# Side-chain recognition between a minibinder and an FMN reductase-like protein

The target is an NADPH-dependent FMN reductase-like domain-containing protein from the FCB group.

Target sequence: MSPEDPPTQPSAVNLTLIDAGLGDGSLTSCLCRHATEAGEAAGIRLTTFTAGAHHILPFGESGVSGDDELVQLLEEADGVILVFPVYNFNMNATLKAVIEHGGPAMAGKVVGLMASAGGRHGYMSFLSVIQGLMFDLRCWIVPRQVYALSEDFADGRLTDEDVLRRVAELVTTTADTARRLRS

Starting minibinder sequence: MNRAERQAARARKGRELKKFLEEHLKDFEANVDEMGKLALQEAKDAGEKDIEGVKKALEKLVQELKDLMKWLVEQLLKEFAEKIAAENAAD

Structure prediction before any mutation:
Amino acid sequence: MSPEDPPTQPSAVNLTLIDAGLGDGSLTSCLCRHATEAGEAAGIRLTTFTAGAHHILPFGESGVSGDDELVQLLEEADGVILVFPVYNFNMNATLKAVIEHGGPAMAGKVVGLMASAGGRHGYMSFLSVIQGLMFDLRCWIVPRQVYALSEDFADGRLTDEDVLRRVAELVTTTADTARRLRS
Amino acid sequence: MNRAERQAARARKGRELKKFLEEHLKDFEANVDEMGKLALQEAKDAGEKDIEGVKKALEKLVQELKDLMKWLVEQLLKEFAEKIAAENAAD
Repeated sequence: MSPEDPPTQPSAVNLTLIDAGLGDGSLTSCLCRHATEAGEAAGIRLTTFTAGAHHILPFGESGVSGDDELVQLLEEADGVILVFPVYNFNMNATLKAVIEHGGPAMAGKVVGLMASAGGRHGYMSFLSVIQGLMFDLRCWIVPRQVYALSEDFADGRLTDEDVLRRVAELVTTTADTARRLRS
Repeated sequence: MNRAERQAARARKGRELKKFLEEHLKDFEANVDEMGKLALQEAKDAGEKDIEGVKKALEKLVQELKDLMKWLVEQLLKEFAEKIAAENAAD
């Protein structure tokens, strides 16, 4: 690049957000909105797939499924952020179905994790999620996860300043890692 | 840029990627260590009667995750070195 040329803009990075939460007004949908806002502030494009709004069947079951759009979004993503409620100290069934259908499209990708939970004890659920993603799919796990408690929200918004900061950091770290590994 | 300058730029890019991946690996290792410690503490708080068994299982899982991430870093660095060598030879 000569000194007279304008600086080359960084390549755009596409992140796919998977909202595995159930229903409107879920804490996971709130997390996804905040992540999108943080991405916009940093010039990072995020596309949200609302898994709970699709009829995603268990893998191998016949019937109508929303997995075609899911697979396409995951294939196009430079990085993925999985957002899920903690159920039974683990991911919920909707996220599991997403991984069952989308796994081949996620293989080798950079993955960030965000969870909503009713209590602090659910933090260990990330170990089981990481285990599956790494051993089966060889995903590059962003080192820090977001774990948000219901008390971190008020009036449909995330209000805890540390959690807000961690959401923004997760988005930017996922994008930066994806950019570095893609080149 | 001349050929020598292009080769030096590729070498710099390789060193920068290596540093990034090594830092990422250290952060990953610290994070899974933290998760394992928290999971063990939760088992203690819940009154688990076989704490040594839980600790051993958690230590094994954490170590296997570290080993796998390290292997992934090593494979990526090997692939990048091969790409650099091929680019230098074609130049």

All structures and binding changes described here are computational predictions, not experimental observations.

## 1. Methionine 35 to tryptophan

With binder methionine 35 changed to tryptophan, predicted affinity for the target worsens. In the parent sequence, Met35 lies on the first helix against target Tyr123, Phe126, Leu127 and Ile130. The variant cannot be placed reliably on the target, so its contacts are unknown. A rigid indole is probably too bulky for this hydrophobic patch, and the mutation is set aside.

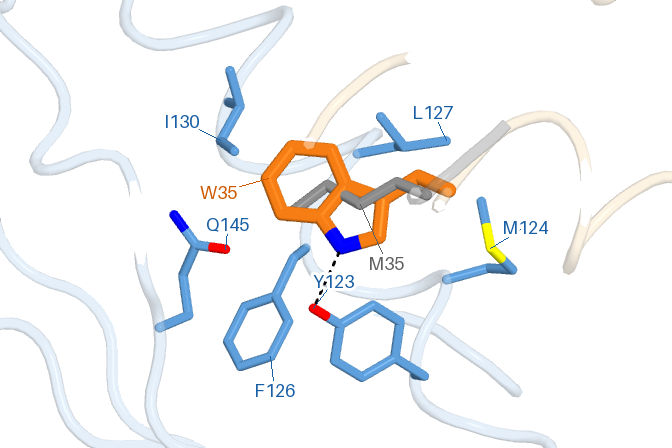
Methionine 35 to tryptophan, with the old side chain in gray, the new one in orange and target residues, including Tyr123, Phe126, Leu127 and Ile130, in blue. Dashes in these pictures mark polar contacts in a single prediction; a bond that most other predictions lack is treated as absent in the text.

## 2. Phenylalanine 20 to tyrosine

The phenylalanine 20 to tyrosine variant is predicted to preserve affinity. On the binder's first helix, either ring rests against target Thr177 and Arg180, and tyrosine adds a hydrogen bond to Thr177. That bond may only repay the cost of drawing the hydroxyl out of water. The parent sequence keeps phenylalanine.

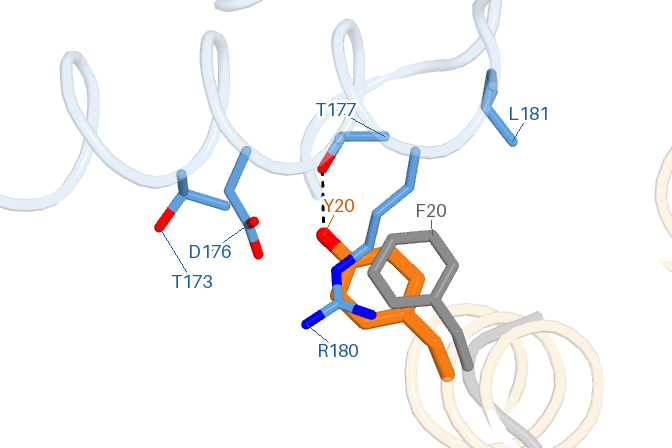
Phenylalanine 20 to tyrosine, beside target Thr177, Arg180 and Leu181.

## 3. Alanine 30 to leucine

Alanine 30 is mutated to leucine, and modelled binding stays about the same. Binder Ala30, on the first helix, only grazes target Arg144, while leucine finds no lasting partner. Added hydrophobic surface seems to offer little when it has nothing to cover, and alanine stays.

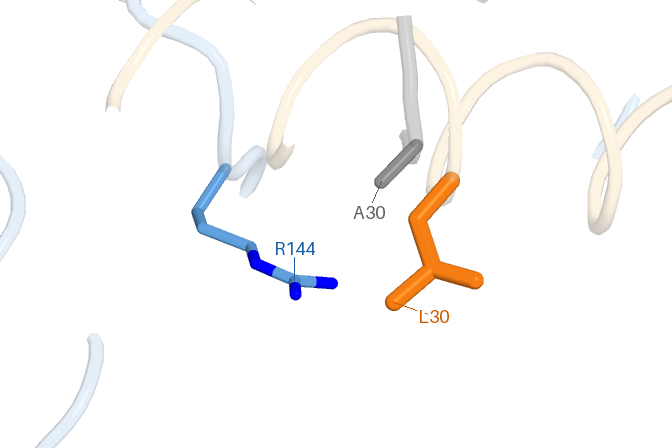
Alanine 30 to leucine, with target Arg144.

## 4. Leucine 65 to tryptophan

For the modelled complex, leucine 65 to tryptophan is a strongly affinity-reducing change. Leu65 extends from the binder's second helix to target Ile130 and Gln131. With tryptophan, no dependable bound arrangement emerges. The larger ring plausibly keeps the binder and target helices from closing together, and leucine is retained.

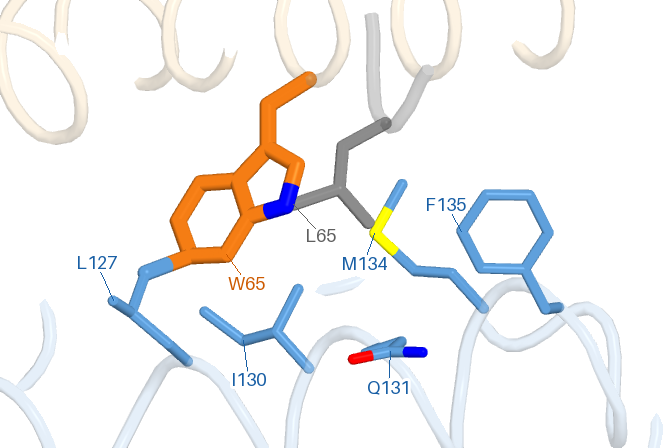
Leucine 65 to tryptophan, near target Ile130, Gln131, Met134 and Phe135.

## 5. Methionine 35 to alanine

On changing methionine 35 to alanine, predicted affinity falls sharply. The variant has no well-defined position on the target. A methyl group presumably cannot reach the surface that methionine covers on target Tyr123, Phe126, Leu127 and Ile130. Together with the tryptophan variant, this suggests that a side chain here can be too small as well as too large. The parent sequence is unchanged.

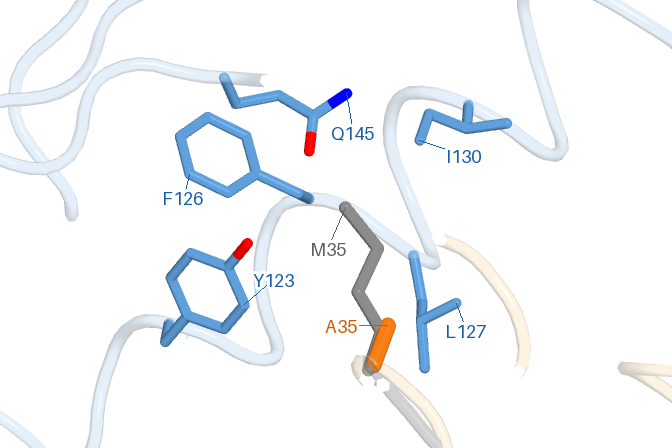
Methionine 35 to alanine, overlaid on the parent's pose, with target Tyr123, Phe126, Leu127 and Ile130.

## 6. Phenylalanine 28 to lysine

The phenylalanine 28 to lysine variant is computed to lower affinity greatly. Phe28, on the binder's first helix, meets target Ile130 and Met134, whereas the lysine variant yields no trustworthy complex. The likely penalty is twofold: a broad nonpolar ring is lost, and a charge arrives among side chains that cannot solvate it. Phenylalanine remains.

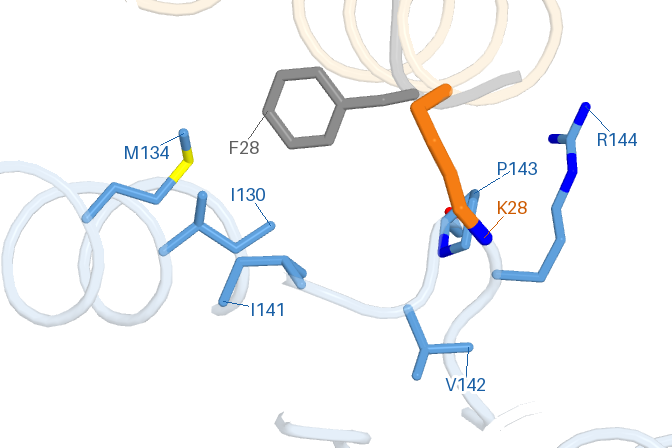
Phenylalanine 28 to lysine, superimposed on the parent's pose, with target Ile130, Met134 and Ile141.

## 7. Phenylalanine 20 to aspartate

Phenylalanine 20 becomes aspartate, and predicted binding is much diminished. The parent's ring lies against target Thr177 and Arg180, but the variant's placement is uncertain. Although aspartate could in principle pair with the arginine, a short carboxylate apparently cannot replace the packing of an aromatic ring. The mutation is dropped.

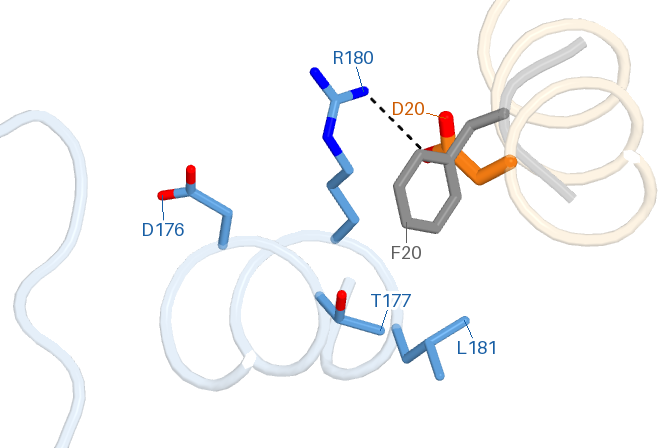
Phenylalanine 20 to aspartate, near target Asp176, Thr177 and Arg180.

## 8. Phenylalanine 20 to glutamate

In the computed complex, phenylalanine 20 to glutamate is a severely affinity-reducing change. Again there is no reliable bound structure, so the extra methylene brings no rescue. Loss of the ring against target Thr177 and Arg180 is the simplest explanation, and nearby target Asp176 may also repel either acid. The parent sequence stands.

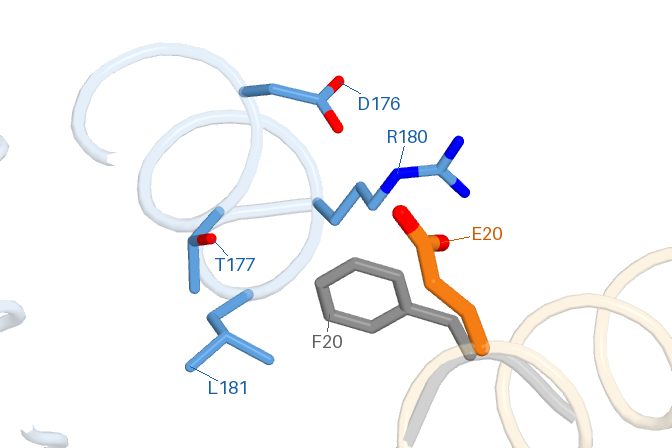
Phenylalanine 20 to glutamate, overlaid on the parent's pose, with target Asp176, Thr177 and Arg180.

## 9. Aspartate 27 to glutamate

With aspartate 27 changed to glutamate, predicted affinity is maintained. Asp27, on the binder's first helix, touches target Pro143. The longer glutamate keeps that contact and reaches target Arg144, forming a salt bridge. Such pairs often yield little net energy, because water competes for both charges and the side chains lose freedom, which may be the case here. Aspartate is kept.

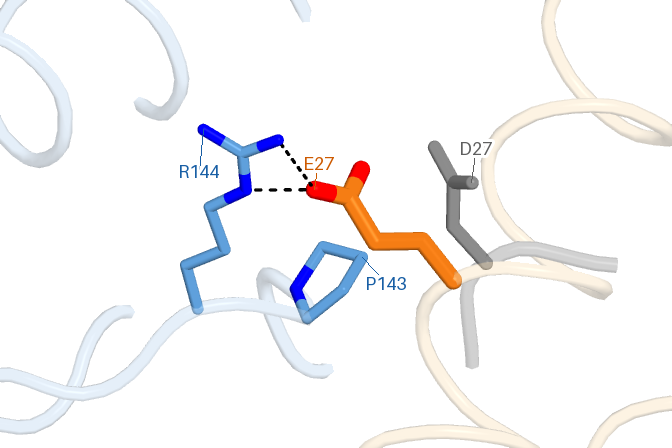
Aspartate 27 to glutamate, beside target Pro143 and Arg144.

## 10. Leucine 17 to lysine

The leucine 17 to lysine variant is modelled as affinity-preserving. Binder Leu17, on the first helix, merely brushes target Arg180 and Leu181. Lysine instead donates a hydrogen bond to the backbone of target Ser183, while binder His24 gains packing and a hydrogen bond with target Trp140. These additions bring no evident benefit, for reasons the contacts do not settle. The mutation is not carried forward.

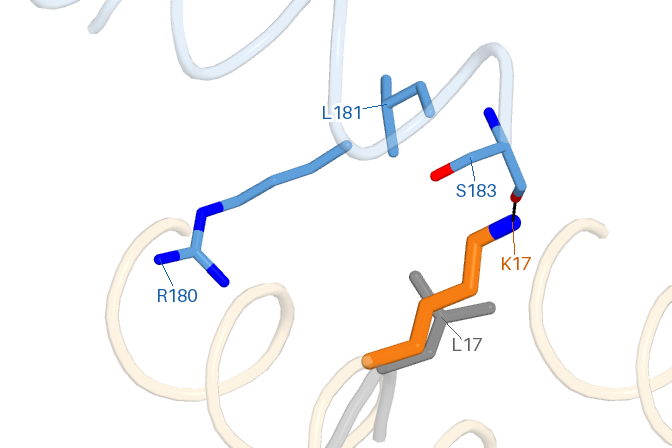
Leucine 17 to lysine, with target Arg180, Leu181 and Ser183.

## 11. Glutamate 64 to glutamine

Glutamate 64 is mutated to glutamine, and computed binding is preserved. At this position on the binder's second helix, both acid and amide make only glancing contact with target Phe135. The charge therefore seems to matter little to recognition, and the parent sequence keeps glutamate.

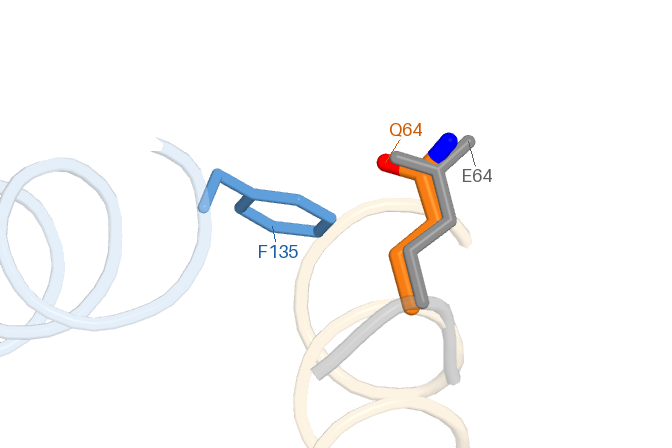
Glutamate 64 to glutamine, near target Phe135.

## 12. Methionine 35 to leucine

For the binder in complex with the target, methionine 35 to leucine is predicted to be strongly affinity-enhancing. Leucine sits against target Phe126 and Leu127, without methionine's contacts to Tyr123 and Ile130. Elsewhere, binder His24 gains contact with target Trp140, and binder Glu42 exchanges its hydrogen bond to target His121 for bonds to the backbone of Gly122 and Tyr123. Binder Asn31 loses its bond to the backbone of target Pro143.

Leucine lies between alanine and tryptophan in size and is less flexible than methionine, so it may fill the site at a lower cost in freedom and seat the helix better. Fit appears to matter more than the number of neighbours touched. This variant becomes the parent sequence.

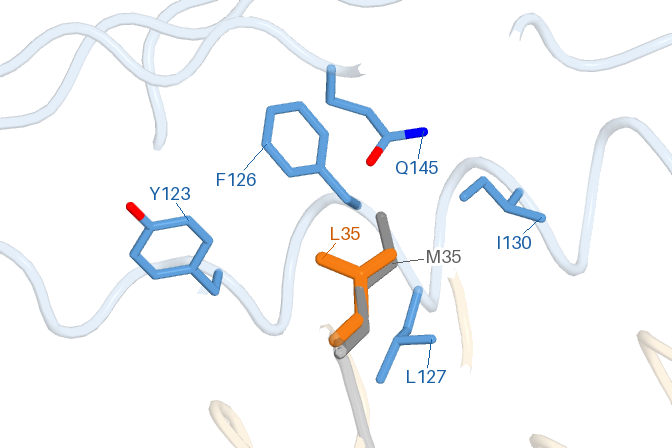
Methionine 35 to leucine, with target Tyr123, Phe126, Leu127 and Ile130.

## 13. Leucine 72 to methionine

On changing leucine 72 to methionine, predicted affinity improves. In the current parent sequence, this second-helix residue lies against target Arg138 and Trp140, and methionine has the same partners, so the contacts alone do not explain the gain. An unbranched chain with a polarizable sulfur may conform better to the indole and the arginine. Met72 is carried forward with Leu35.

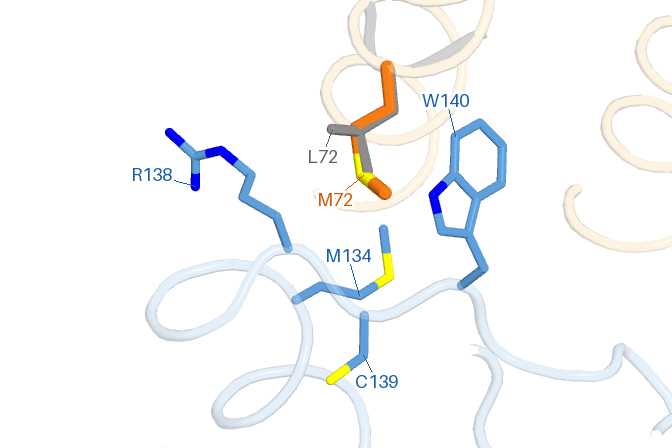
Leucine 72 to methionine, beside target Met134, Arg138 and Trp140.

## 14. Glutamate 42 to methionine

The glutamate 42 to methionine variant is predicted to lower affinity substantially. Glu42, on the binder's first helix, contacts target His121, Tyr123 and Met124 and accepts a hydrogen bond from the Tyr123 backbone. Methionine touches target Phe89, His121 and Met124 but lacks that bond.

Binder Leu35 gains contact with target Tyr123, and binder Leu65 with target Met134, yet the added packing does not compensate. The carboxylate probably caps the start of a target helix, where backbone NH groups need acceptors. Glutamate is retained.

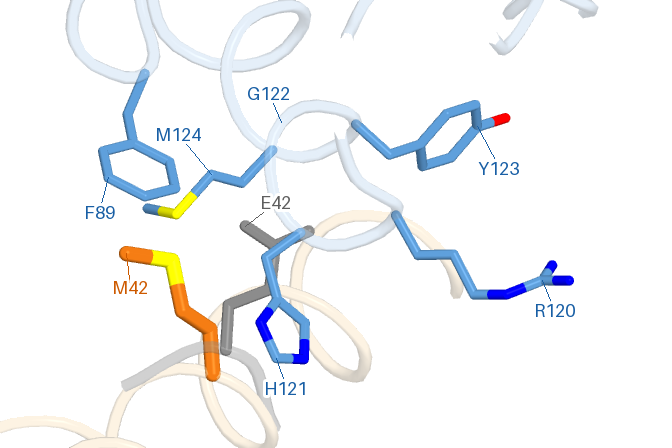
Glutamate 42 to methionine, with target Phe89, His121, Gly122, Tyr123 and Met124.

## 15. Phenylalanine 20 to valine

Phenylalanine 20 becomes valine, and modelled binding is greatly diminished. Valine still touches target Arg180 but loses Thr177, and a new salt bridge from binder Glu16 to target Arg180 does not make up the difference. Since tyrosine is tolerated while valine and both acids are not, the site appears to need the reach and flat face of a ring. Phenylalanine stays.

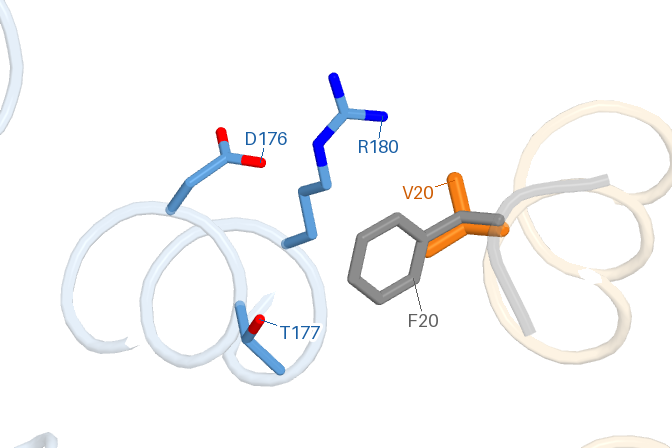
Phenylalanine 20 to valine, near target Asp176, Thr177 and Arg180.

## 16. Histidine 24 to tyrosine

In the modelled complex, histidine 24 to tyrosine is an affinity-enhancing change. His24, on the binder's first helix, rests against target Trp140 and Pro143. Tyrosine keeps both partners, adds packing with target Ile141 and hydrogen-bonds to that residue's backbone, although binder Phe28 loses contact with target Ile130. The longer side chain seems to cover more of the loop while delivering its hydroxyl to the main chain. Tyr24 joins the parent sequence.

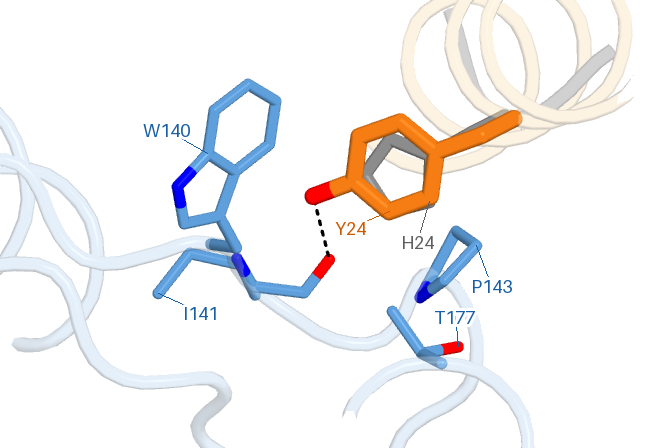
Histidine 24 to tyrosine, beside target Trp140, Ile141 and Pro143.

## 17. Lysine 78 to alanine

With lysine 78 changed to alanine, predicted affinity is essentially unchanged. Neither side chain at this position on the binder's second helix makes persistent contact with the target, which probably accounts for the indifference. Lysine is kept.

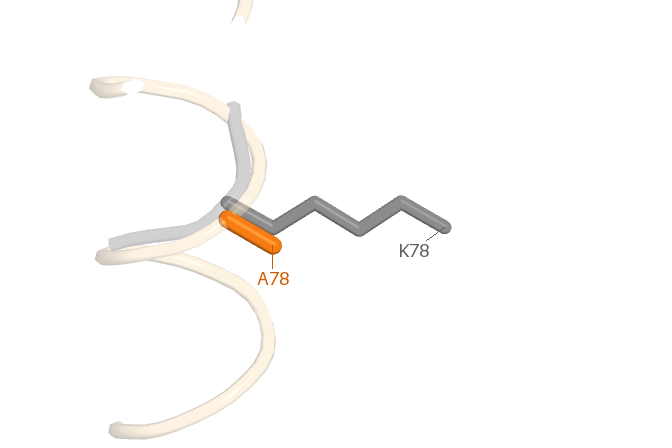
Lysine 78 to alanine, with no target residue close enough to be drawn.

## The best design and what the target favors

The best design combines methionine 35 to leucine, leucine 72 to methionine and histidine 24 to tyrosine. It is predicted to bind far better than the starting sequence, and its interface is modelled with confidence.

Final minibinder sequence: MNRAERQAARARKGRELKKFLEEYLKDFEANVDELGKLALQEAKDAGEKDIEGVKKALEKLVQELKDLMKWMVEQLLKEFAEKIAAENAAD

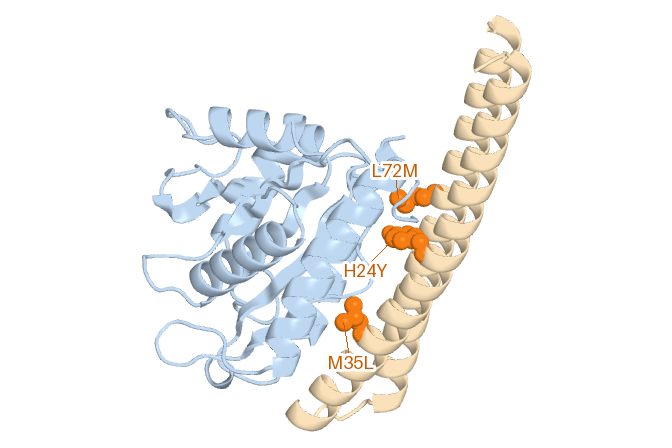
The final complex, with the target in pale blue, the binder in pale orange and the side chains that differ from the start as orange spheres.

The predictions favor a closely fitted hydrophobic face built from both binder helices. On the first, position 20 calls for an aromatic ring against target Thr177 and Arg180, position 28 for phenylalanine against target Met134 and Ile141, and position 35 for a medium-sized nonpolar side chain, leucine being the best tried, against target Phe126 and Leu127. On the second, Leu65 suits target Ile130 and Phe135, and Met72 suits target Arg138 and Trp140. Binder Leu68, Met69, Val73 and Leu76 extend this face over target Met134 and Trp140, though no variant tests them.

The favored polar contacts combine packing with hydrogen bonds to the target's main chain: binder Tyr24 at target Ile141, and binder Glu42 at target Gly122 through Met124. An extra hydrogen bond or salt bridge is not enough in itself, as the neutral variants at binder positions 17, 20 and 27 show. The mutations at positions 30, 64 and 78, which have little or no target contact, make little predicted difference.

The changes to avoid, according to the predictions, are tryptophan at binder position 35 or 65, alanine at 35, lysine at 28, an acid or a small aliphatic side chain at 20, and a nonpolar replacement for the carboxylate at 42.